How does a small protein take hold of a surface made of short strands and loops, where aromatic rings, prolines and small side chains lie among charged groups and exposed backbone? It has to cover the nonpolar patches while leaving the polar atoms a partner, either water or a group of its own.

Our target is a spike base protein of the RCAP_Rcc01079 family from Novosphingobium, possibly just one domain of it. Every structure here is a computer model, and every effect on binding is calculated from those models rather than measured.

The target sequence is: MSDPFETQSDAAFAPSRAPYAIVPNDTEQLALVPKGIYVGTGGDIVLRGIDGTTDVIYRNLPDASFVAVRALYVRATGTTAADLVGEA

We start from this 93-residue minibinder: ESEIERELRYKREYGGGLELFFGLFRYLYEGKLSEEEVKRLVREGAPERIEDFKELARAMVELFREMVKESKSPRTKRIFEAFRRLERVLREL

Predicted structure:
Amino acid sequence: MSDPFETQSDAAFAPSRAPYAIVPNDTEQLALVPKGIYVGTGGDIVLRGIDGTTDVIYRNLPDASFVAVRALYVRATGTTAADLVGEA
Amino acid sequence: ESEIERELRYKREYGGGLELFFGLFRYLYEGKLSEEEVKRLVREGAPERIEDFKELARAMVELFREMVKESKSPRTKRIFEAFRRLERVLREL
Repeated sequence: MSDPFETQSDAAFAPSRAPYAIVPNDTEQLALVPKGIYVGTGGDIVLRGIDGTTDVIYRNLPDASFVAVRALYVRATGTTAADLVGEA
Repeated sequence: ESEIERELRYKREYGGGLELFFGLFRYLYEGKLSEEEVKRLVREGAPERIEDFKELARAMVELFREMVKESKSPRTKRIFEAFRRLERVLREL
């Protein structure tokens, strides 16, 4: 028997229901693919998106900013931003 | 309409609730919006998102409460306090 009313829509732009701390890692994927990344302490982020074939770098992100990117990886090497939250 | 209000309207229309939430947070954090302006902008621009915003603000407070324990950076604590401020503001809606 299906549960006809259990699931709420969680559209890519809806507020996050499962934010988590991102620990940058050169080899391990993020635990969940987030809708975007909150950046507490500004700097650079090296990441690869869900459809990306290469890493890209977001430079000079400001403190307390939000980046609407669905990332598979946030690399430790090259990432200088901190207090990163995956908004899933 | 100020430049800040125009940017936030754009975030509401094209970036959805998630981008609007963090836009409001950033401008409150930077002192460019007052608490009453945040309340007004949510009530007028996104009343249907109030409960979701309350939930996200609470989650961000709890997450940063833990992150402050792991970090000695004054920046991390300032961000934690800013999320607490936003959470309180949203509770008053």

The binder meets the target with three helices. Helix 2 lies against the target's Phe13, Phe66 and Ala64, helix 4 runs from Pro15 past Pro19 to Val85, and helix 5 reaches Asp63 and Asp83. All three touch the target's Tyr38. Each design is made from the best one so far, which we call the parent, and is compared with it.

We begin with E55T, in helix 4, where the binder's glutamate makes no lasting contact with the target. Predicted binding is essentially unchanged. Threonine makes none either, so this position probably contributes little, and we keep the parent.

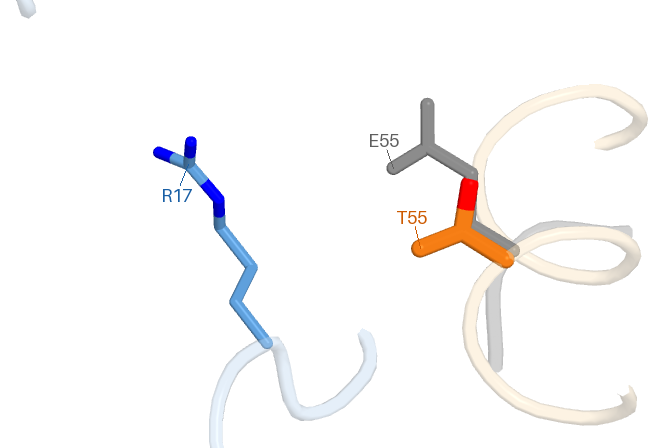
E55T near target Arg17, with the old side chain in gray, the new one in orange and target residues in blue. These views use one predicted model apiece and draw its polar contacts as dashes; only those that persist from model to model count as bonds in the text.

Next is F64Y, in the same helix. The binder's phenylalanine rests against the target's Tyr38, Asp83 and Val85. Predicted binding is weaker. Of those partners the tyrosine keeps only Tyr38, and binder Thr76 and Ile79 lose packing as well. The added hydroxyl seems hard to accommodate here.

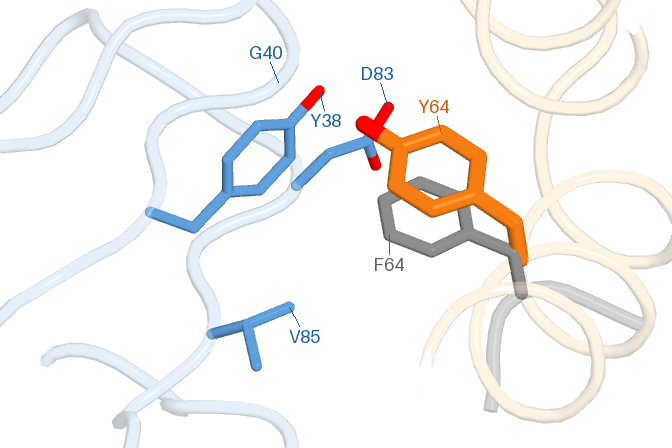
F64Y with target Tyr38, Gly40, Asp83 and Val85.

In helix 2, F22K replaces a ring that lies against the target's Tyr38, Phe66 and Glu87. This design is strongly disfavored by the calculation. The model offers no reliable placement, so we cannot read off new contacts. A lysine might in principle pair with Glu87, but putting a charge between aromatic rings probably costs too much.

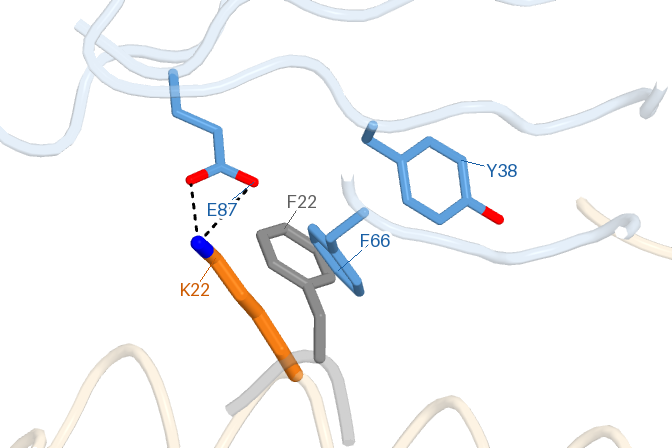
F22K with target Tyr38, Phe66 and Glu87.

One turn away, L18G removes a side chain that touches the target's Pro15, Lys35, Phe66 and Glu87, at a residue whose backbone hydrogen-bonds to that of target Phe13. The change is expected to reduce affinity sharply. Glycine is left with a backbone hydrogen bond to Glu87, and both it and binder Gly17 lose their bonds to Phe13. The leucine apparently fills space and also steadies this backbone pairing.

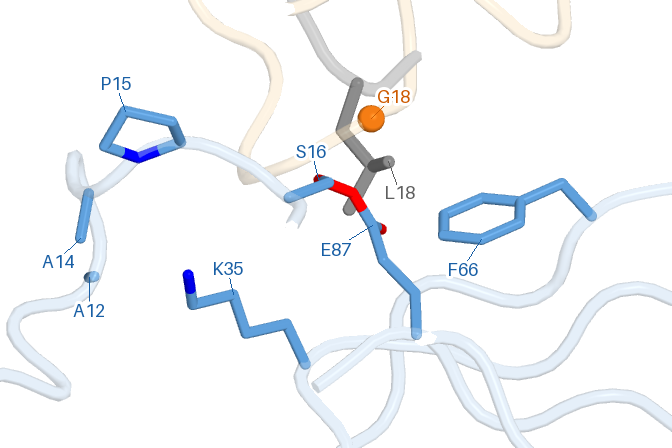
L18G with target residues including Pro15, Lys35, Phe66 and Glu87.

L18Y puts an aromatic ring in place of that same leucine. Predicted binding stays about level. Tyrosine still packs against the target's Lys35, Phe66 and Glu87, and hydrogen-bonds to the backbone of Ala14, although its own Phe13 bond and several contacts with Pro15 are lost. Gains and losses may cancel, and taken with glycine this suggests that the position needs bulk. We stay with leucine.

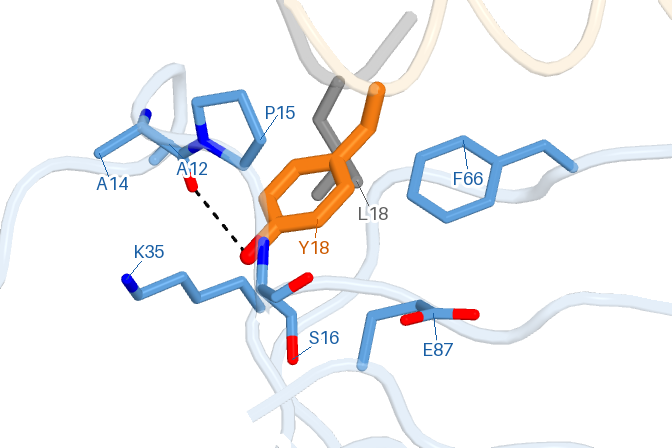
L18Y with target residues including Ala14, Pro15, Lys35, Phe66 and Glu87.

Over in helix 5, T76Y changes a threonine that both touches and hydrogen-bonds to the target's Asp83. The result is expected to be a weaker binder. Tyrosine keeps the packing but not the hydrogen bond, presumably because its hydroxyl sits too far out to meet the carboxylate.

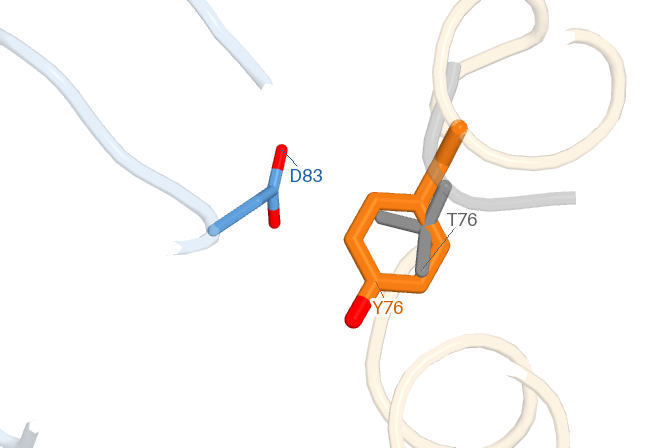
T76Y with target Asp83.

R49E reverses a charge in helix 4, where the binder's arginine only grazes the target's Ala14 and Pro15. Predicted binding is improved. The glutamate merely brushes Pro15, and binder Leu18 loses its contact with target Glu87, so direct contacts do not explain the gain. A more negative surface near the target's Arg17 is one possibility. This design becomes the parent.

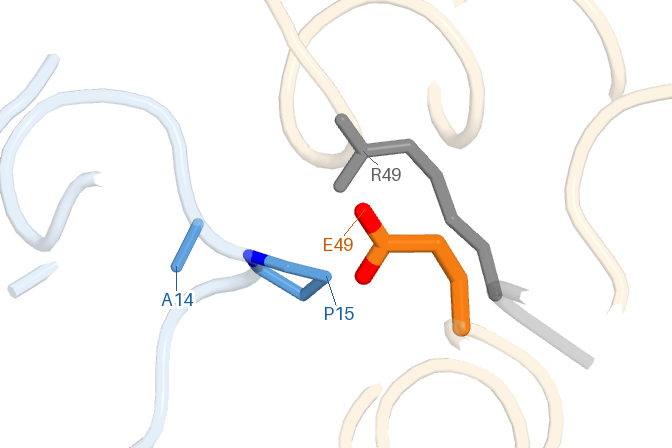
R49E with target Ala14 and Pro15.

With Glu49 in place we come to L56Q. This helix 4 leucine sits against the target's Pro15, Ser16 and Pro19. Predicted binding is much weaker. Glutamine retains Pro15 and Ser16 and even hydrogen-bonds to target Glu87, but it lets go of Pro19. The new bond probably cannot pay for placing an amide where the proline rings had a hydrocarbon partner.

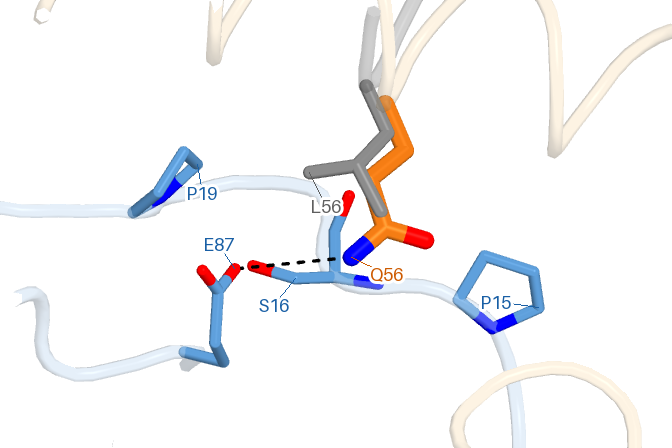
L56Q with target Pro15, Ser16, Pro19 and Glu87.

A turn earlier, D52F replaces an aspartate that touches the target's Pro15 and, in this parent, forms a salt bridge with Arg17. The calculation strongly disfavors it. Phenylalanine still reaches Pro15, but the salt bridge is gone, binder Phe53 and Leu56 come off that proline, and Leu18 loses its backbone bond to target Phe13. The ring seems to cost a charge pair and unsettle its neighbors too.

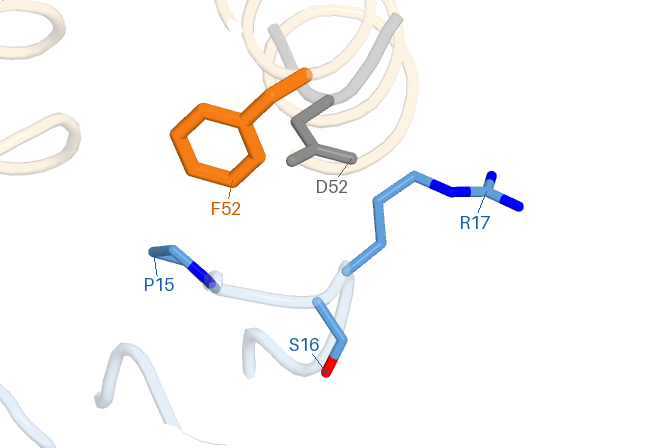
D52F with target Pro15, Ser16 and Arg17.

L56I swaps the leucine beside the target's Pro15, Ser16 and Pro19 for its isomer. Predicted binding is greatly reduced. Isoleucine holds no steady contact with the target, and the binder also loses the Leu18 bond to Phe13 and the Phe53 contact with Pro15. Isoleucine branches closer to the backbone, so along with glutamine it suggests that this site reads shape as well as hydrophobicity.

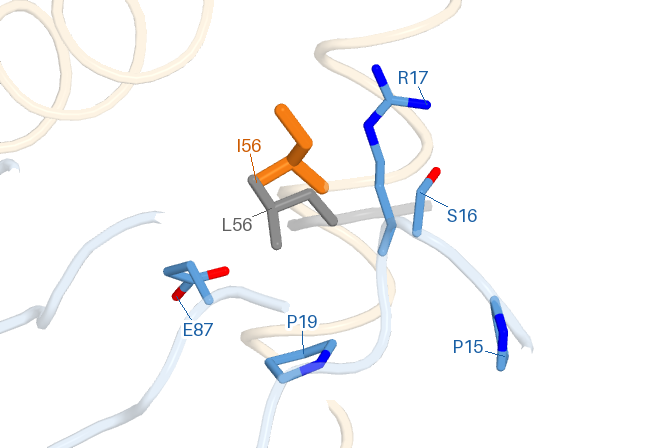
L56I with target Pro15, Ser16, Arg17, Pro19 and Glu87.

Back in helix 2, R26K alters an arginine that skims the target's Pro62, Ala64 and Ser65. The calculation has no real preference. Lysine only grazes Ala64, as we might expect at the rim of an interface, and the parent stands.

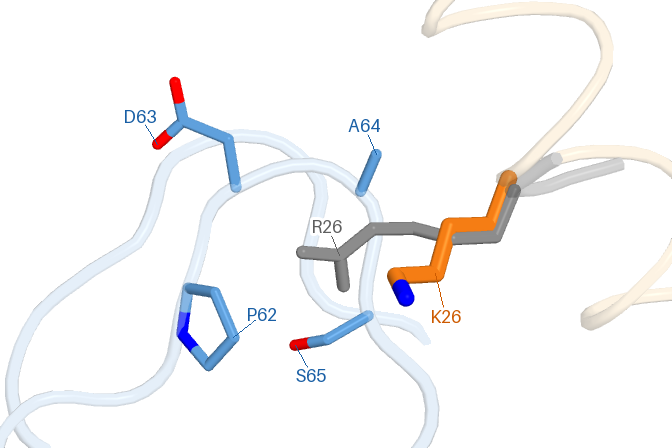
R26K with target Pro62, Asp63, Ala64 and Ser65.

L63A shortens a helix 4 side chain that contacts the target's Pro19, Tyr20 and Val85. We get what is expected to be a far weaker binder. Alanine scarcely reaches Val85 and misses the others. Binder Met67 picks up a contact with that valine, but the nonpolar patch is probably left poorly covered.

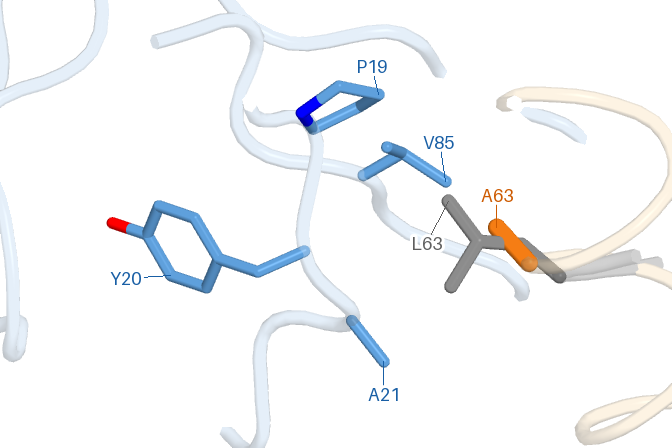
L63A with target Pro19, Tyr20, Ala21 and Val85.

F22M offers a flexible, sulfur-containing chain in place of the ring against the target's Tyr38, Phe66 and Glu87. Predicted binding hardly moves. Methionine keeps the same partners. Set beside lysine, it suggests that this position needs nonpolar bulk and that aromaticity is optional. Phenylalanine stays in the parent.

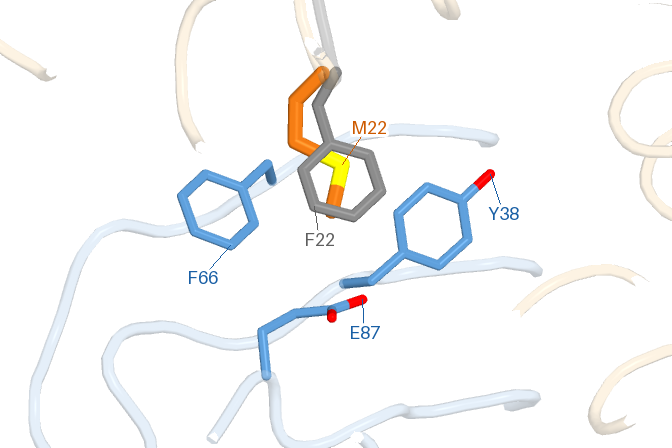
F22M with target Tyr38, Phe66 and Glu87.

Now F64Y is made in the Glu49 parent, where the binder's phenylalanine touches the target's Tyr38, Gly40 and Asp83. It is disfavored by the calculation. This time the tyrosine packs against Tyr38 and Asp83 and hydrogen-bonds to the backbone of Gly40 and Asp83. Even with partners, then, the hydroxyl does not help, perhaps because it crowds the site or costs too much to strip of water.

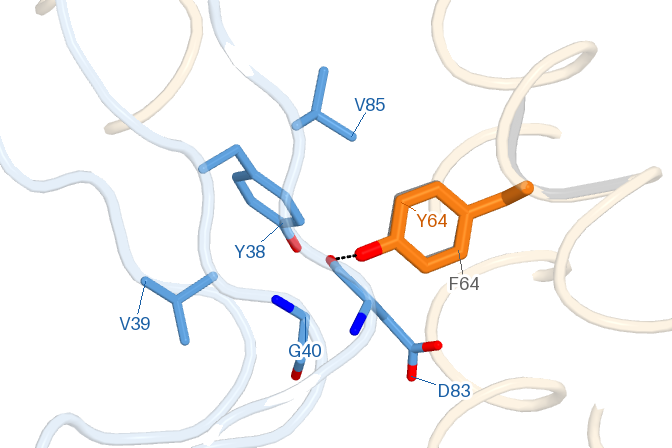
F64Y with target Tyr38, Val39, Gly40, Asp83 and Val85.

I79N, in helix 5, exchanges a hydrocarbon for an amide where the binder rests on the target's Tyr38 and Gly40. This change is expected to enhance affinity greatly. Asparagine preserves that packing and adds hydrogen bonds to Tyr38 and to the Gly40 backbone. The likely reason is that isoleucine covered polar atoms it could not satisfy, while the compact amide pairs with them. We carry Asn79 forward with Glu49 as the new parent.

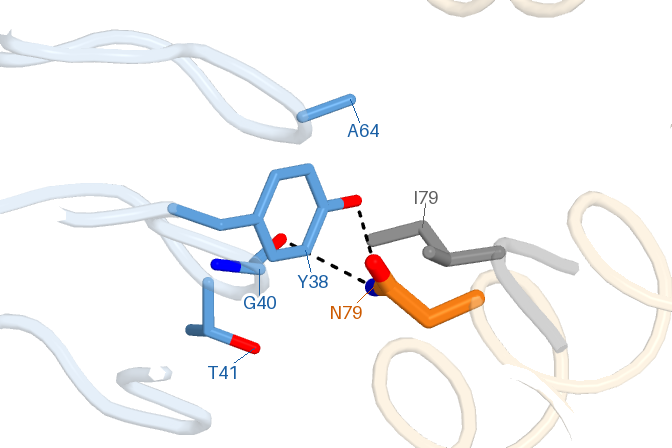
I79N with target Tyr38, Gly40, Thr41 and Ala64.

One turn back, R75W replaces an arginine that touches the target's Thr41 and forms a salt bridge with Asp63. Predicted binding is reduced. Tryptophan lies against both residues but makes no polar bond, and a large, rigid ring is probably a poor match for this polar edge.

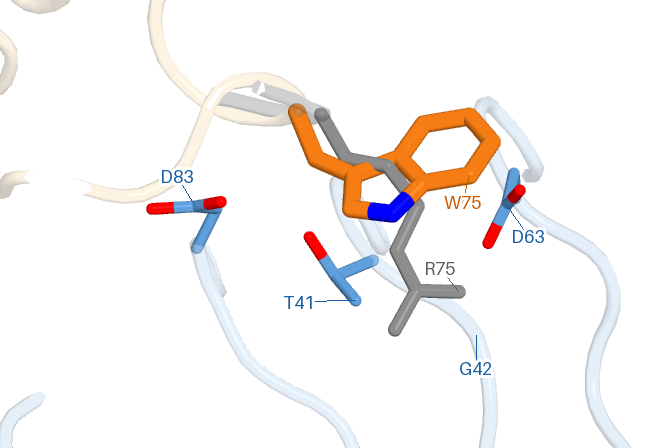
R75W with target Thr41, Gly42, Asp63 and Asp83.

R75Q puts a neutral amide in place of the same arginine, beside the target's Thr41 and Asp63. Predicted binding is about the same as the parent's. Glutamine touches both and hydrogen-bonds to the backbone of target Gly40, while binder Arg26 gains a bond to the Asp63 backbone. So the salt bridge appears replaceable if other polar bonds step in. We keep arginine.

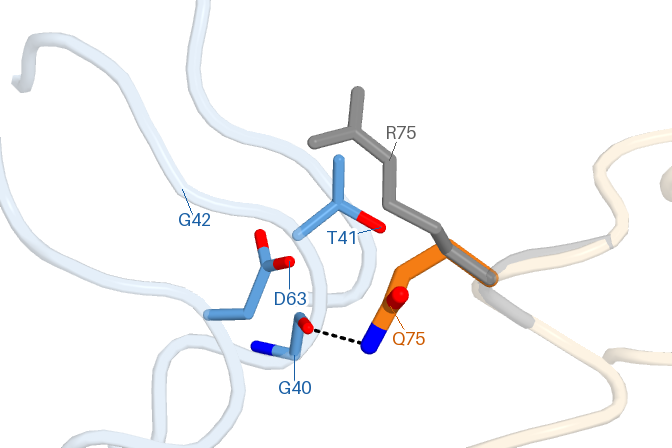
R75Q with target Gly40, Thr41, Gly42 and Asp63.

R26F changes the helix 2 arginine, which in this parent packs against the target's Pro62. Expected affinity is little affected. Phenylalanine settles on target Ala64 instead, and binder Tyr29 gains a contact with Asp63 while Met67 loses one with Ala21. With both lysine and phenylalanine tolerated, this rim position seems undemanding, and the parent remains.

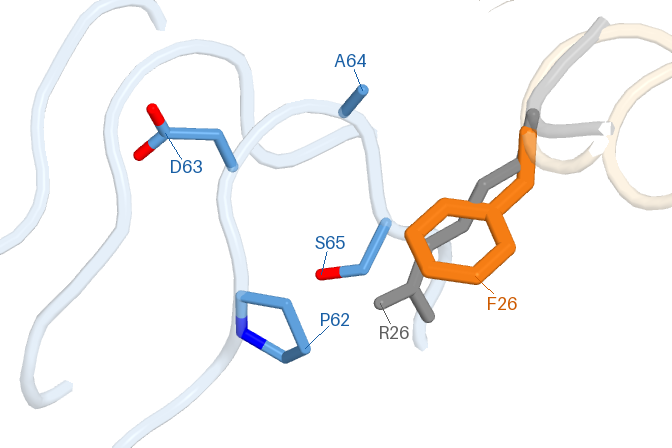
R26F with target Pro62, Asp63, Ala64 and Ser65.

E19D shortens an acidic side chain in helix 2 that leans on the target's Phe66. Predicted binding is effectively unchanged. Aspartate only just reaches the ring, which suggests that this contact adds little, and the change is not carried forward.

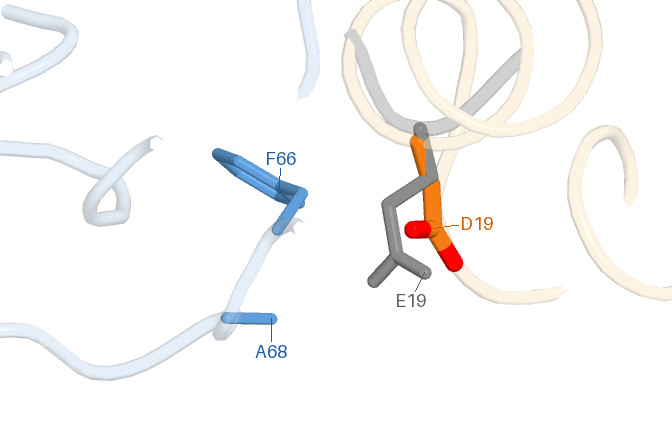
E19D with target Phe66 and Ala68.

The best design overall is therefore R49E/I79N. Its modelled interface is a confident one, and its predicted binding is much stronger than that of the starting design.

Its sequence is: ESEIERELRYKREYGGGLELFFGLFRYLYEGKLSEEEVKRLVREGAPEEIEDFKELARAMVELFREMVKESKSPRTKRNFEAFRRLERVLREL

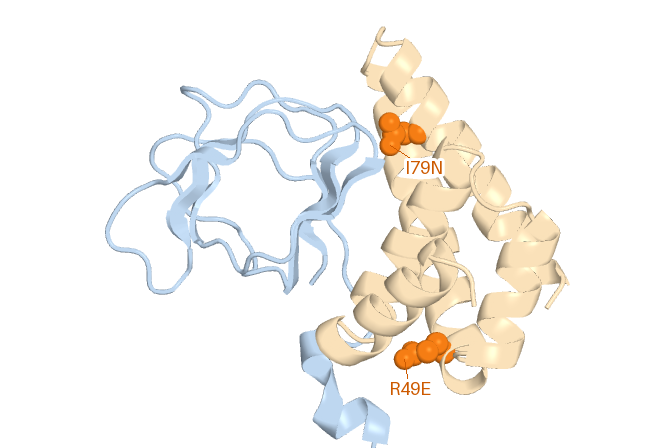
The final complex, with the target in pale blue, the binder in pale orange and the side chains that differ from the start as orange spheres.

So what does this target want from a binder? The predictions favor a well-fitted nonpolar core. That means leucine at binder position 56 against the target's Pro15 and Pro19, leucine at 63 over Pro19, Tyr20 and Val85, and phenylalanine at 64 beside Tyr38. Position 22 takes phenylalanine or methionine against the target's Tyr38 and Phe66. Position 18 needs bulk, leucine or tyrosine, near the backbone pairing with target Phe13.

Around that core, the predictions favor short polar side chains that meet their partners directly. The clearest is binder Asn79, bonding to the target's Tyr38 and Gly40 backbone, joined by Thr76 for target Asp83 and Asp52 for target Arg17. Binder position 75 accepts arginine or glutamine, and glutamate is preferred to arginine at 49, for reasons that remain uncertain. Positions 19, 26 and 55 tolerate the changes tried.

The calculations argue against stripping the side chain back at 18 or 63, placing a charge at 22, using glutamine or isoleucine at 56, adding a hydroxyl at 64, and putting large rings at 52, 75 or 76. A new hydrogen bond is no guarantee of stronger predicted binding here: it is favored where a compact side chain can make it while keeping the packing already in place.